The target is an HTH asnC-type domain-containing protein from the TACK group.

Target sequence: MVDDNIPENLDELDLRILKIIQLNSRIPFSDLARKLGVPEATVRYRIKRLIAKGIIRGFYTLLNPRKVGFPFSLIILADVDPDELDHAFSELKKMPEATHVFKLTGKYNIVAIFHAKDMGHVNRIDEAVRSFKGVKTAETLLVTGLIHINPELPI

Starting binder: SRYTKEELLRKVYAELRHPLLSDDDRGALEEILDEFRRDPDSEKKYKELAEMLAYAAERVRKAAQ

Backbone model:
């Protein structure tokens, strides 16, 4: 199968920039430009364009939720009536605890990842999601270990 | 030998008109040109503009081969 979106939109310099900044997004543009053998103005413009096109979705610090007062992570899988699915996504996006929301194929059409302060908060999240219009079934999975979180893509 | 500010600007405007200048290089050159014009006494901005000009000109020269 051929994926025709990636090679046509990014040149070699774009890919080199992305490879480096995925690993160290705090690298000074002067150092990045030196590594790449291009002017700093070129680096600044390319990054600006990559953000504007949505290729770089943003710069974030990856936090350990357990160390910042969110020790309970949970995953909710939901089967939502298709007519209500967009509404359910809208409601999930309003929940600050929902850090990831994905549309799925298969038995469940939503998966969402949450981080909660205590078990009472877990229960409130679970109840809120199950109360969305059109939710037929849901499965709530409590995360027992954070084994690996690495957002790096192998580009 | 270093360009005067007037010489540098003349060369930058000439490069911006070149038909082989890529859109990305045009954008980068225009942005640093604008920054230089807002702060024309900045040694840093002069050097960045001159560097970007040299880079853009070399890429145009290679594209013409």

All structures here are modeled, and every effect on binding is an estimate that no experiment has tested.

## Mutant 1

Binder D24, in helix 2, rests against target R46, forms salt bridges with target R46 and R49, and lies near the target's acidic D11. Is D24->N predicted to help, hurt, or be neutral?

Result: It helps in the prediction, and becomes the best design so far. Binder N24 still rests against target R46. Removing repulsion from target D11 apparently outweighs losing the salt bridges.

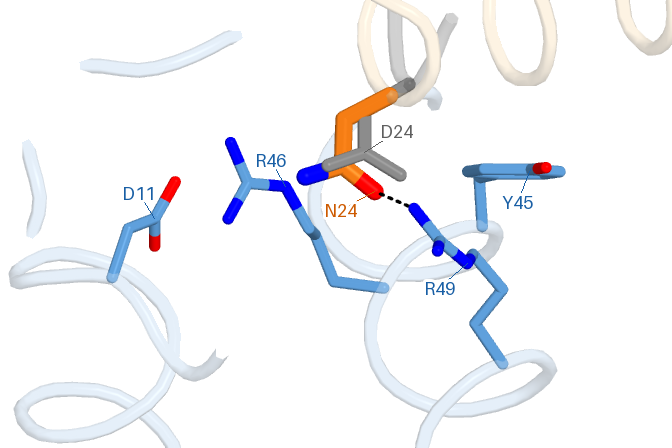
D24->N with target D11, Y45, R46 and R49; close-ups show old side chains gray, new ones orange and target residues blue. In every panel, a dashed line is a polar contact in that particular model; the text follows the consensus of the predictions, so the two can differ.

## Mutant 2

Binder E31 and E35 form salt bridges with target K48 and R44 respectively, while binder E51, in helix 3, lies against target P39. Would E31->Y, E35->Q and E51->I be a step backward?

Result: Yes, predicted binding worsens sharply, and we discard the mutant. It has no reliable modeled position on the target. Stripping acids from a partner to these basic residues may be too costly.

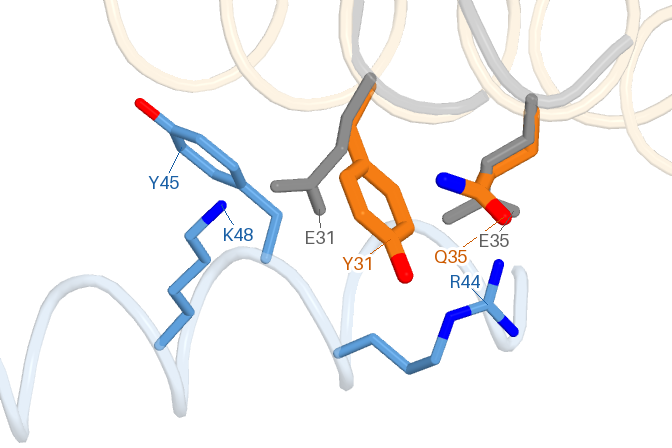
E31->Y and E35->Q, overlaid on the earlier pose, with target R44, Y45 and K48.

## Mutant 3

Binder E31 pairs with target K48. Binder E48, in helix 3, pairs with target R44 near the acidic target E40, and binder V60 makes no lasting contact. Do E31->Y, E48->D and V60->A favor binding or disfavor it?

Result: The prediction disfavors them, so they are dropped. Binder Y31 lies against target R44, Y45 and K48, D48 keeps its salt bridge, and A60 stays uninvolved. The lost charge pair at binder position 31 is one possible cause.

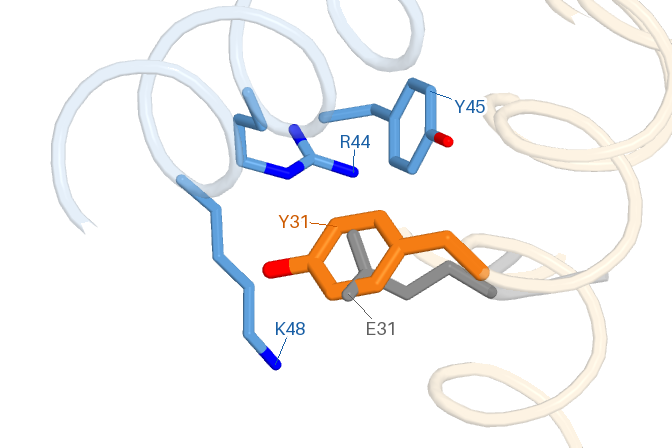
E31->Y with target R44, Y45 and K48.

## Mutant 4

Binder N24 touches target R46, binder E48 pairs with target R44, and binder E51 meets target P39. How do you rate N24->E, E48->P and E51->L: helpful, harmful or neutral?

Result: Very harmful to predicted binding, and not kept. The binding geometry becomes uncertain. Proline could disrupt helix 3, and glutamate could restore repulsion from target D11, but we cannot separate these effects.

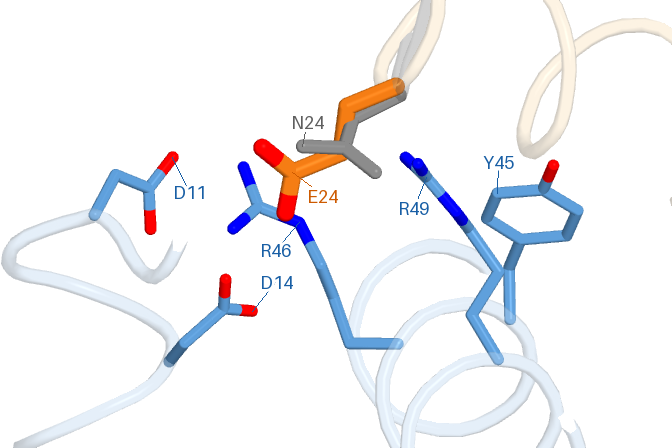
N24->E, overlaid on the earlier pose, with target D11, D14, Y45, R46 and R49.

## Mutant 5

Binder I32, in helix 2, sits against target A41. Would I32->W set the binder back?

Result: Yes, a long way in the prediction, so isoleucine stays. No convincing complex emerges. Tryptophan is probably too bulky where the binder approaches this small helical residue.

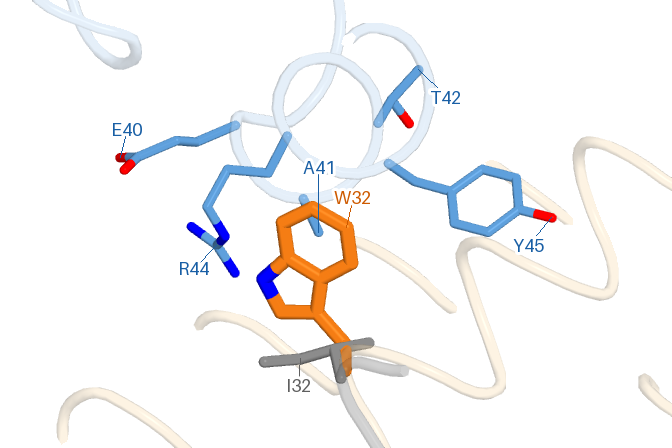
I32->W, overlaid on the earlier pose, with target E40, A41, T42, R44 and Y45.

## Mutant 6

Binder E31 and E35 pair with target K48 and R44, and binder Y55, in helix 3, covers the target loop at V38 and P39. Is binding favored or disfavored by E31->L, E35->R and Y55->H?

Result: Strongly disfavored in the model, and we move on without them. The binder's placement is unresolved. Arginine would face target R44 with a like charge, and histidine offers the loop less nonpolar surface; either could contribute.

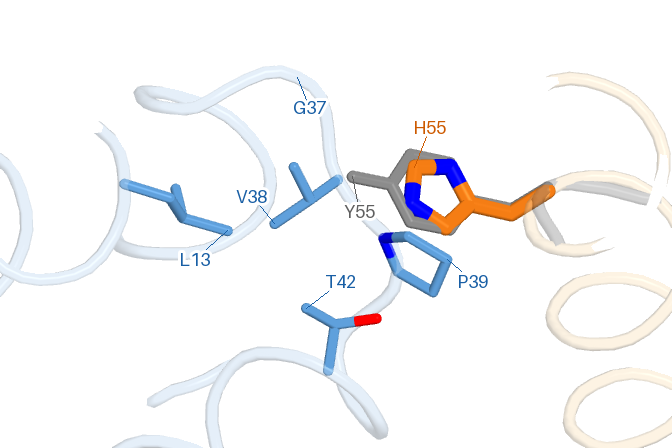
Y55->H, overlaid on the earlier pose, with target L13, G37, V38, P39 and T42.

## Mutant 7

Binder E48 pairs with target R44 near target E40, while binder E51 and M52 both lean on target P39. Do E48->L, E51->D and M52->T help, hurt, or make no difference?

Result: Predicted binding is about the same, and the best design so far stands. Binder L48 contacts target E40, D51 grazes target P39, and T52 brushes target P39, A41 and T42. Binder E31 gains a salt bridge to target R44, which, with less repulsion, may offset the looser packing.

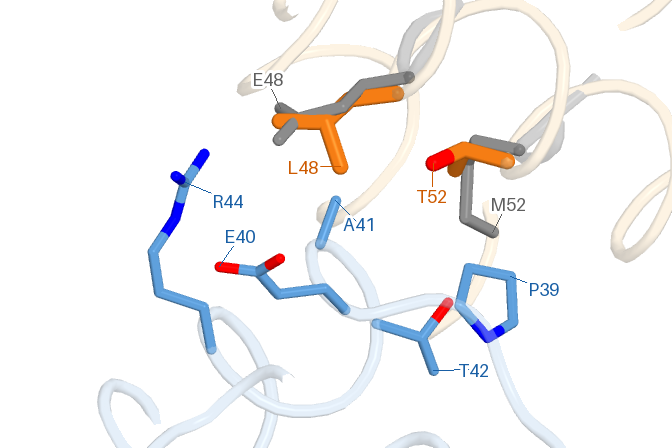
M52->T and E48->L with target P39, E40, A41, T42 and R44.

## Mutant 8

In helix 2, binder G27 grazes target Y45, binder A28 rests on it, and binder I32 meets target A41. Would G27->F, A28->I and I32->W be a step backward?

Result: Yes, a large predicted one, and none is retained. The model cannot place the binder with confidence. Every replacement adds bulk, suggesting crowding, though I32->W alone already causes such a loss.

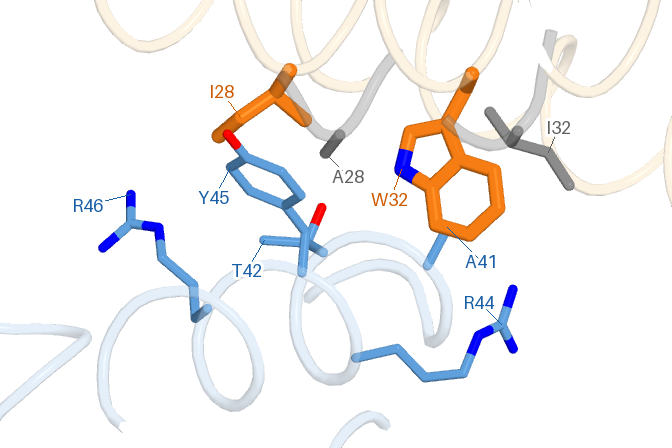
A28->I and I32->W with target A41, T42, R44, Y45 and R46.

## Mutant 9

Binder E48 forms its salt bridge with target R44, close to target E40. Does E48->D, by itself, favor binding or disfavor it?

Result: It heavily disfavors predicted binding and is set aside. No dependable arrangement appears. Shorter reach might matter, yet aspartate keeps the salt bridge in mutant 3, so the contacts do not explain a loss this large.

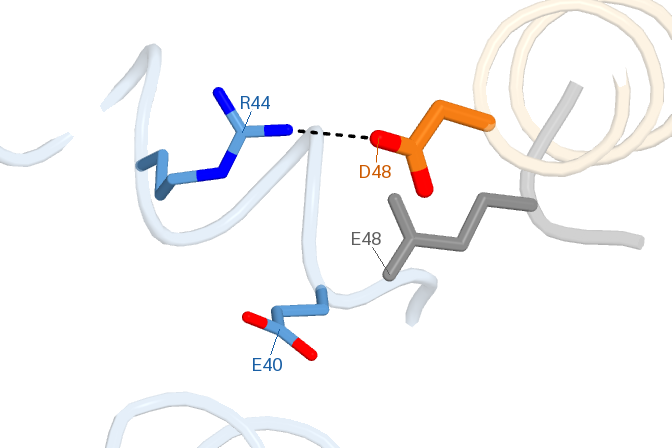
E48->D with target E40 and R44.

## Mutant 10

Binder E31 pairs with target K48. How do you rate E31->Y alone: helps, hurts, or neutral?

Result: It hurts predicted binding, so we keep glutamate. Binder Y31 lies against target Y45 and K48, and binder N24 gains a hydrogen bond to target D11. In this setting, these contacts seem not to repay the lost salt bridge.

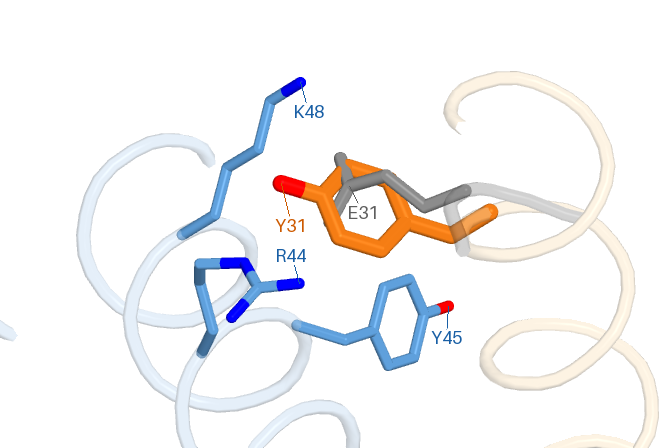
E31->Y with target R44, Y45 and K48.

## Mutant 11

Binder N24 rests against target R46. Would N24->A cost the binder ground?

Result: Yes, predicted binding falls steeply, and asparagine stays. The model finds no trustworthy fit. Alanine also avoids repelling target D11, so neutrality seems insufficient; asparagine's size and polar amide probably matter too.

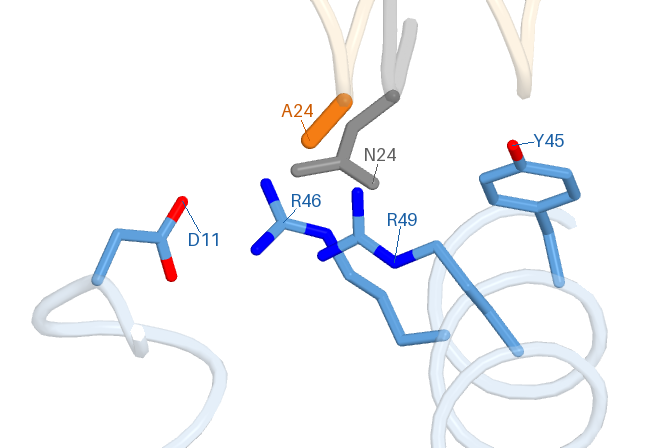
N24->A, overlaid on the earlier pose, with target D11, Y45, R46 and R49.

## Mutant 12

Binder T4, in a loop, has no lasting target contact; binder E31 pairs with target K48, and binder M52 touches target P39. Do T4->S, E31->Y and M52->Q favor binding or disfavor it?

Result: The prediction favors them, and this becomes the best design so far. Binder Q52 keeps target P39 and hydrogen-bonds to target T42, including its backbone. Binder Y31 spans target R44, Y45 and K48, N24 bonds to target D11, and S4 stays uninvolved. Since E31->Y alone hurts, glutamine's hydrogen bonds are a plausible source of the gain, though M52->Q is not isolated.

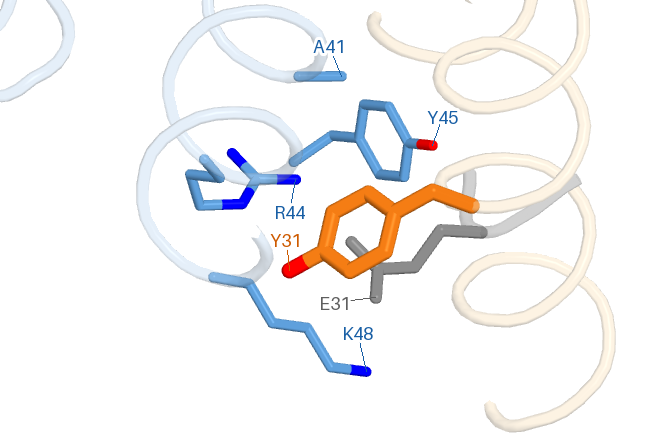
E31->Y with target A41, R44, Y45 and K48.

## Mutant 13

Binder Q52 touches target P39 and bonds to target T42, binder Y55 covers target V38 and P39, and binder K62 makes no lasting contact. Are Q52->M, Y55->F and K62->E helpful, harmful or neutral?

Result: Markedly harmful in the prediction, and all are dropped. Binder F55 keeps the loop contacts and E62 stays uninvolved. Binder M52 touches target P39, A41 and T42 without hydrogen bonding, and binder Y31 loses target R44. The missing hydrogen bonds are a likely contributor.

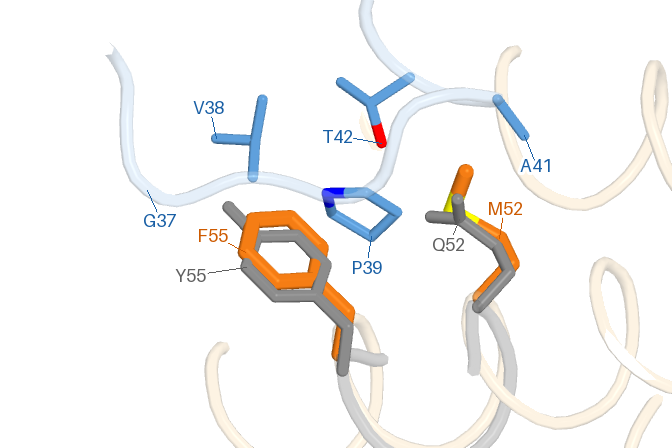
Y55->F and Q52->M with target G37, V38, P39, A41 and T42.

## Mutant 14

In helix 3, binder K45 lies near the like-charged target R44, binder E48 pairs with that arginine, and binder Q52 engages target P39 and T42. Would K45->D, E48->W and Q52->V be a step backward?

Result: Yes, modeled binding is much worse, so we leave them behind. How this mutant would sit is unclear. Valine cannot make glutamine's hydrogen bonds, and tryptophan may crowd the interface.

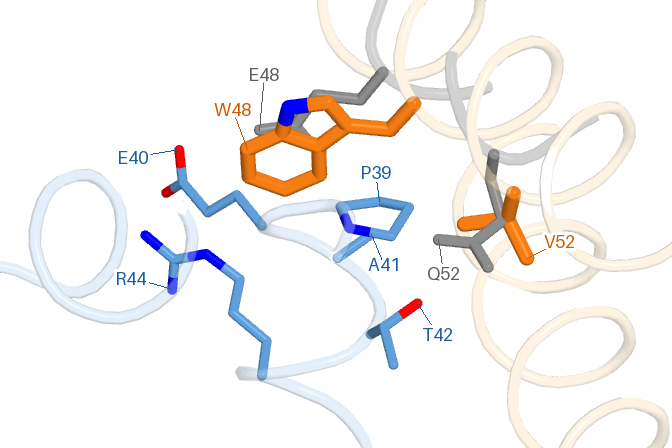
E48->W and Q52->V with target P39, E40, A41, T42 and R44.

## Mutant 15

Binder N24 now hydrogen-bonds to target D11 and R49 while touching target R46. Binder I32 meets target A41, and binder E48 pairs with target R44. Do N24->F, I32->L and E48->I favor binding or disfavor it?

Result: They greatly disfavor computed binding and are not kept. No well-defined complex forms in the model. Phenylalanine seems poorly suited to a charged pocket, although the other replacements may share the blame.

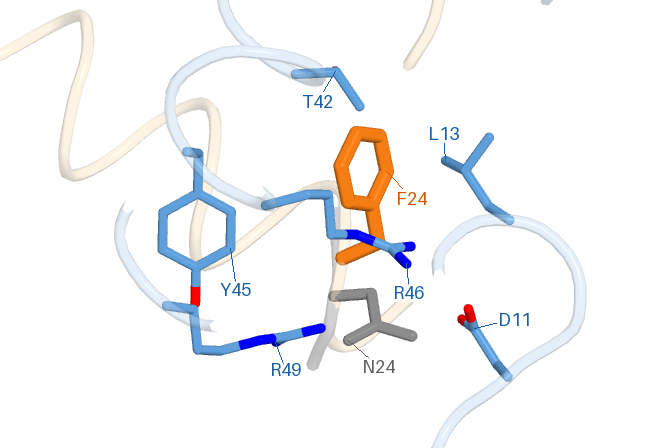
N24->F, overlaid on the earlier pose, with target D11, L13, T42, Y45, R46 and R49.

## Mutant 16

Binder K45 sits near target R44, binder E48 pairs with it, and binder Y55 covers target V38 and P39. How do you rate K45->L, E48->D and Y55->W: helps, hurts, or neutral?

Result: The set helps predicted binding and becomes the best design so far. Binder L45 only brushes target R44, D48 keeps the salt bridge, and W55 extends to target G37. Binder Q52 adds target A41, while binder K44 pairs with target E40, though it also nears target R44. Broader loop coverage and removal of the charge at binder position 45 may both contribute.

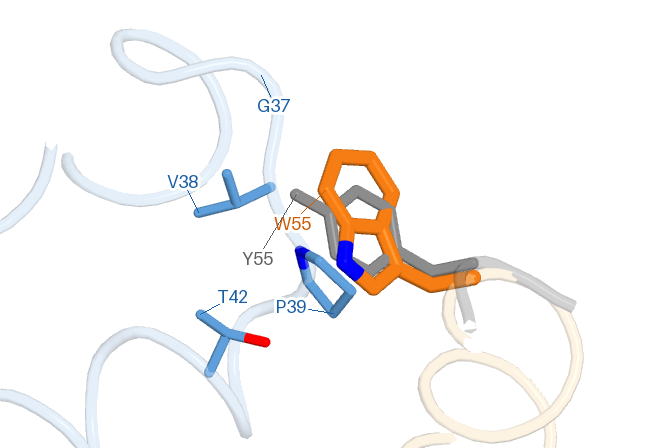
Y55->W with target G37, V38, P39 and T42.

## Mutant 17

Binder L45 lightly touches target R44. Would L45->R be a step backward?

Result: Yes, predicted binding worsens greatly, and leucine stays. Binder R45 brings positive charge beside target R44, binder Q52 loses target A41, and binder W55 loses target G37. Repulsion probably shifts helix 3 enough to loosen these contacts.

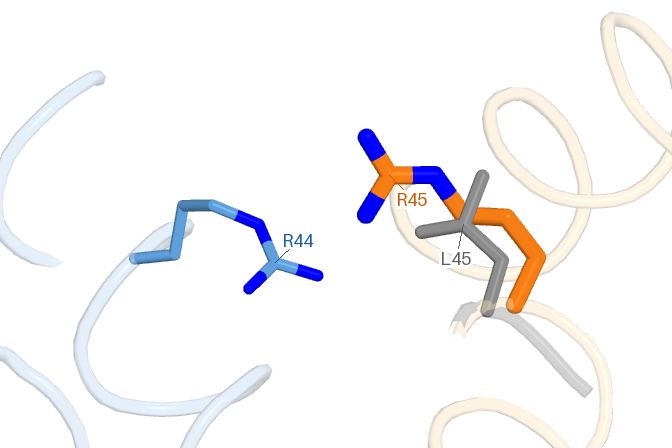
L45->R with target R44.

## What the target wants

The best design overall is mutant 16, predicted to bind far better than the start, with a confidently modeled interface. It carries T4->S, D24->N, E31->Y, K45->L, E48->D, M52->Q and Y55->W.

Final binder: SRYSKEELLRKVYAELRHPLLSDNDRGALEYILDEFRRDPDSEKLYKDLAEQLAWAAERVRKAAQ

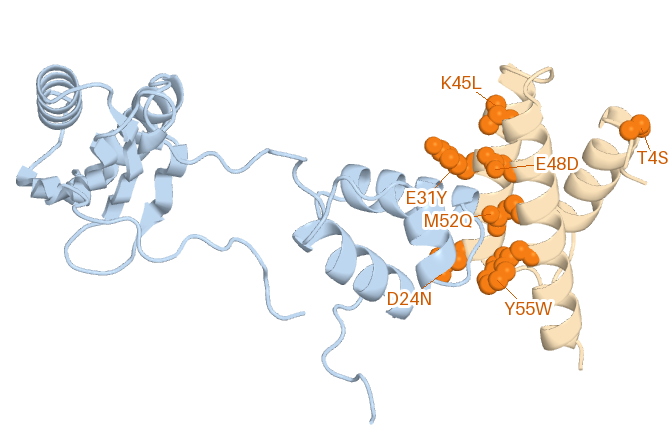
The final complex, with the target pale blue, the binder pale orange and side chains that differ from the start as orange spheres.

On binder helix 2, the predictions favor a neutral amide at position 24, among target D11, R46 and R49. They retain a small A28 against target Y45, a moderately sized I32 against target A41, and an acidic E35 facing target R44.

On binder helix 3, they favor a hydrogen-bonding glutamine at 52 for target T42, a broad aromatic at 55 over target G37, V38 and P39, and an uncharged residue at 45. Binder E51 also rests on target P39, and binder K44 and D48 pair with target E40 and R44 respectively. Most of these preferences come from combined replacements, and binder Y31 and D48 depend on context: each lowers predicted binding when introduced alone.

The predictions argue against an acid or alanine at binder position 24, great bulk at 32, and positive charge at 45.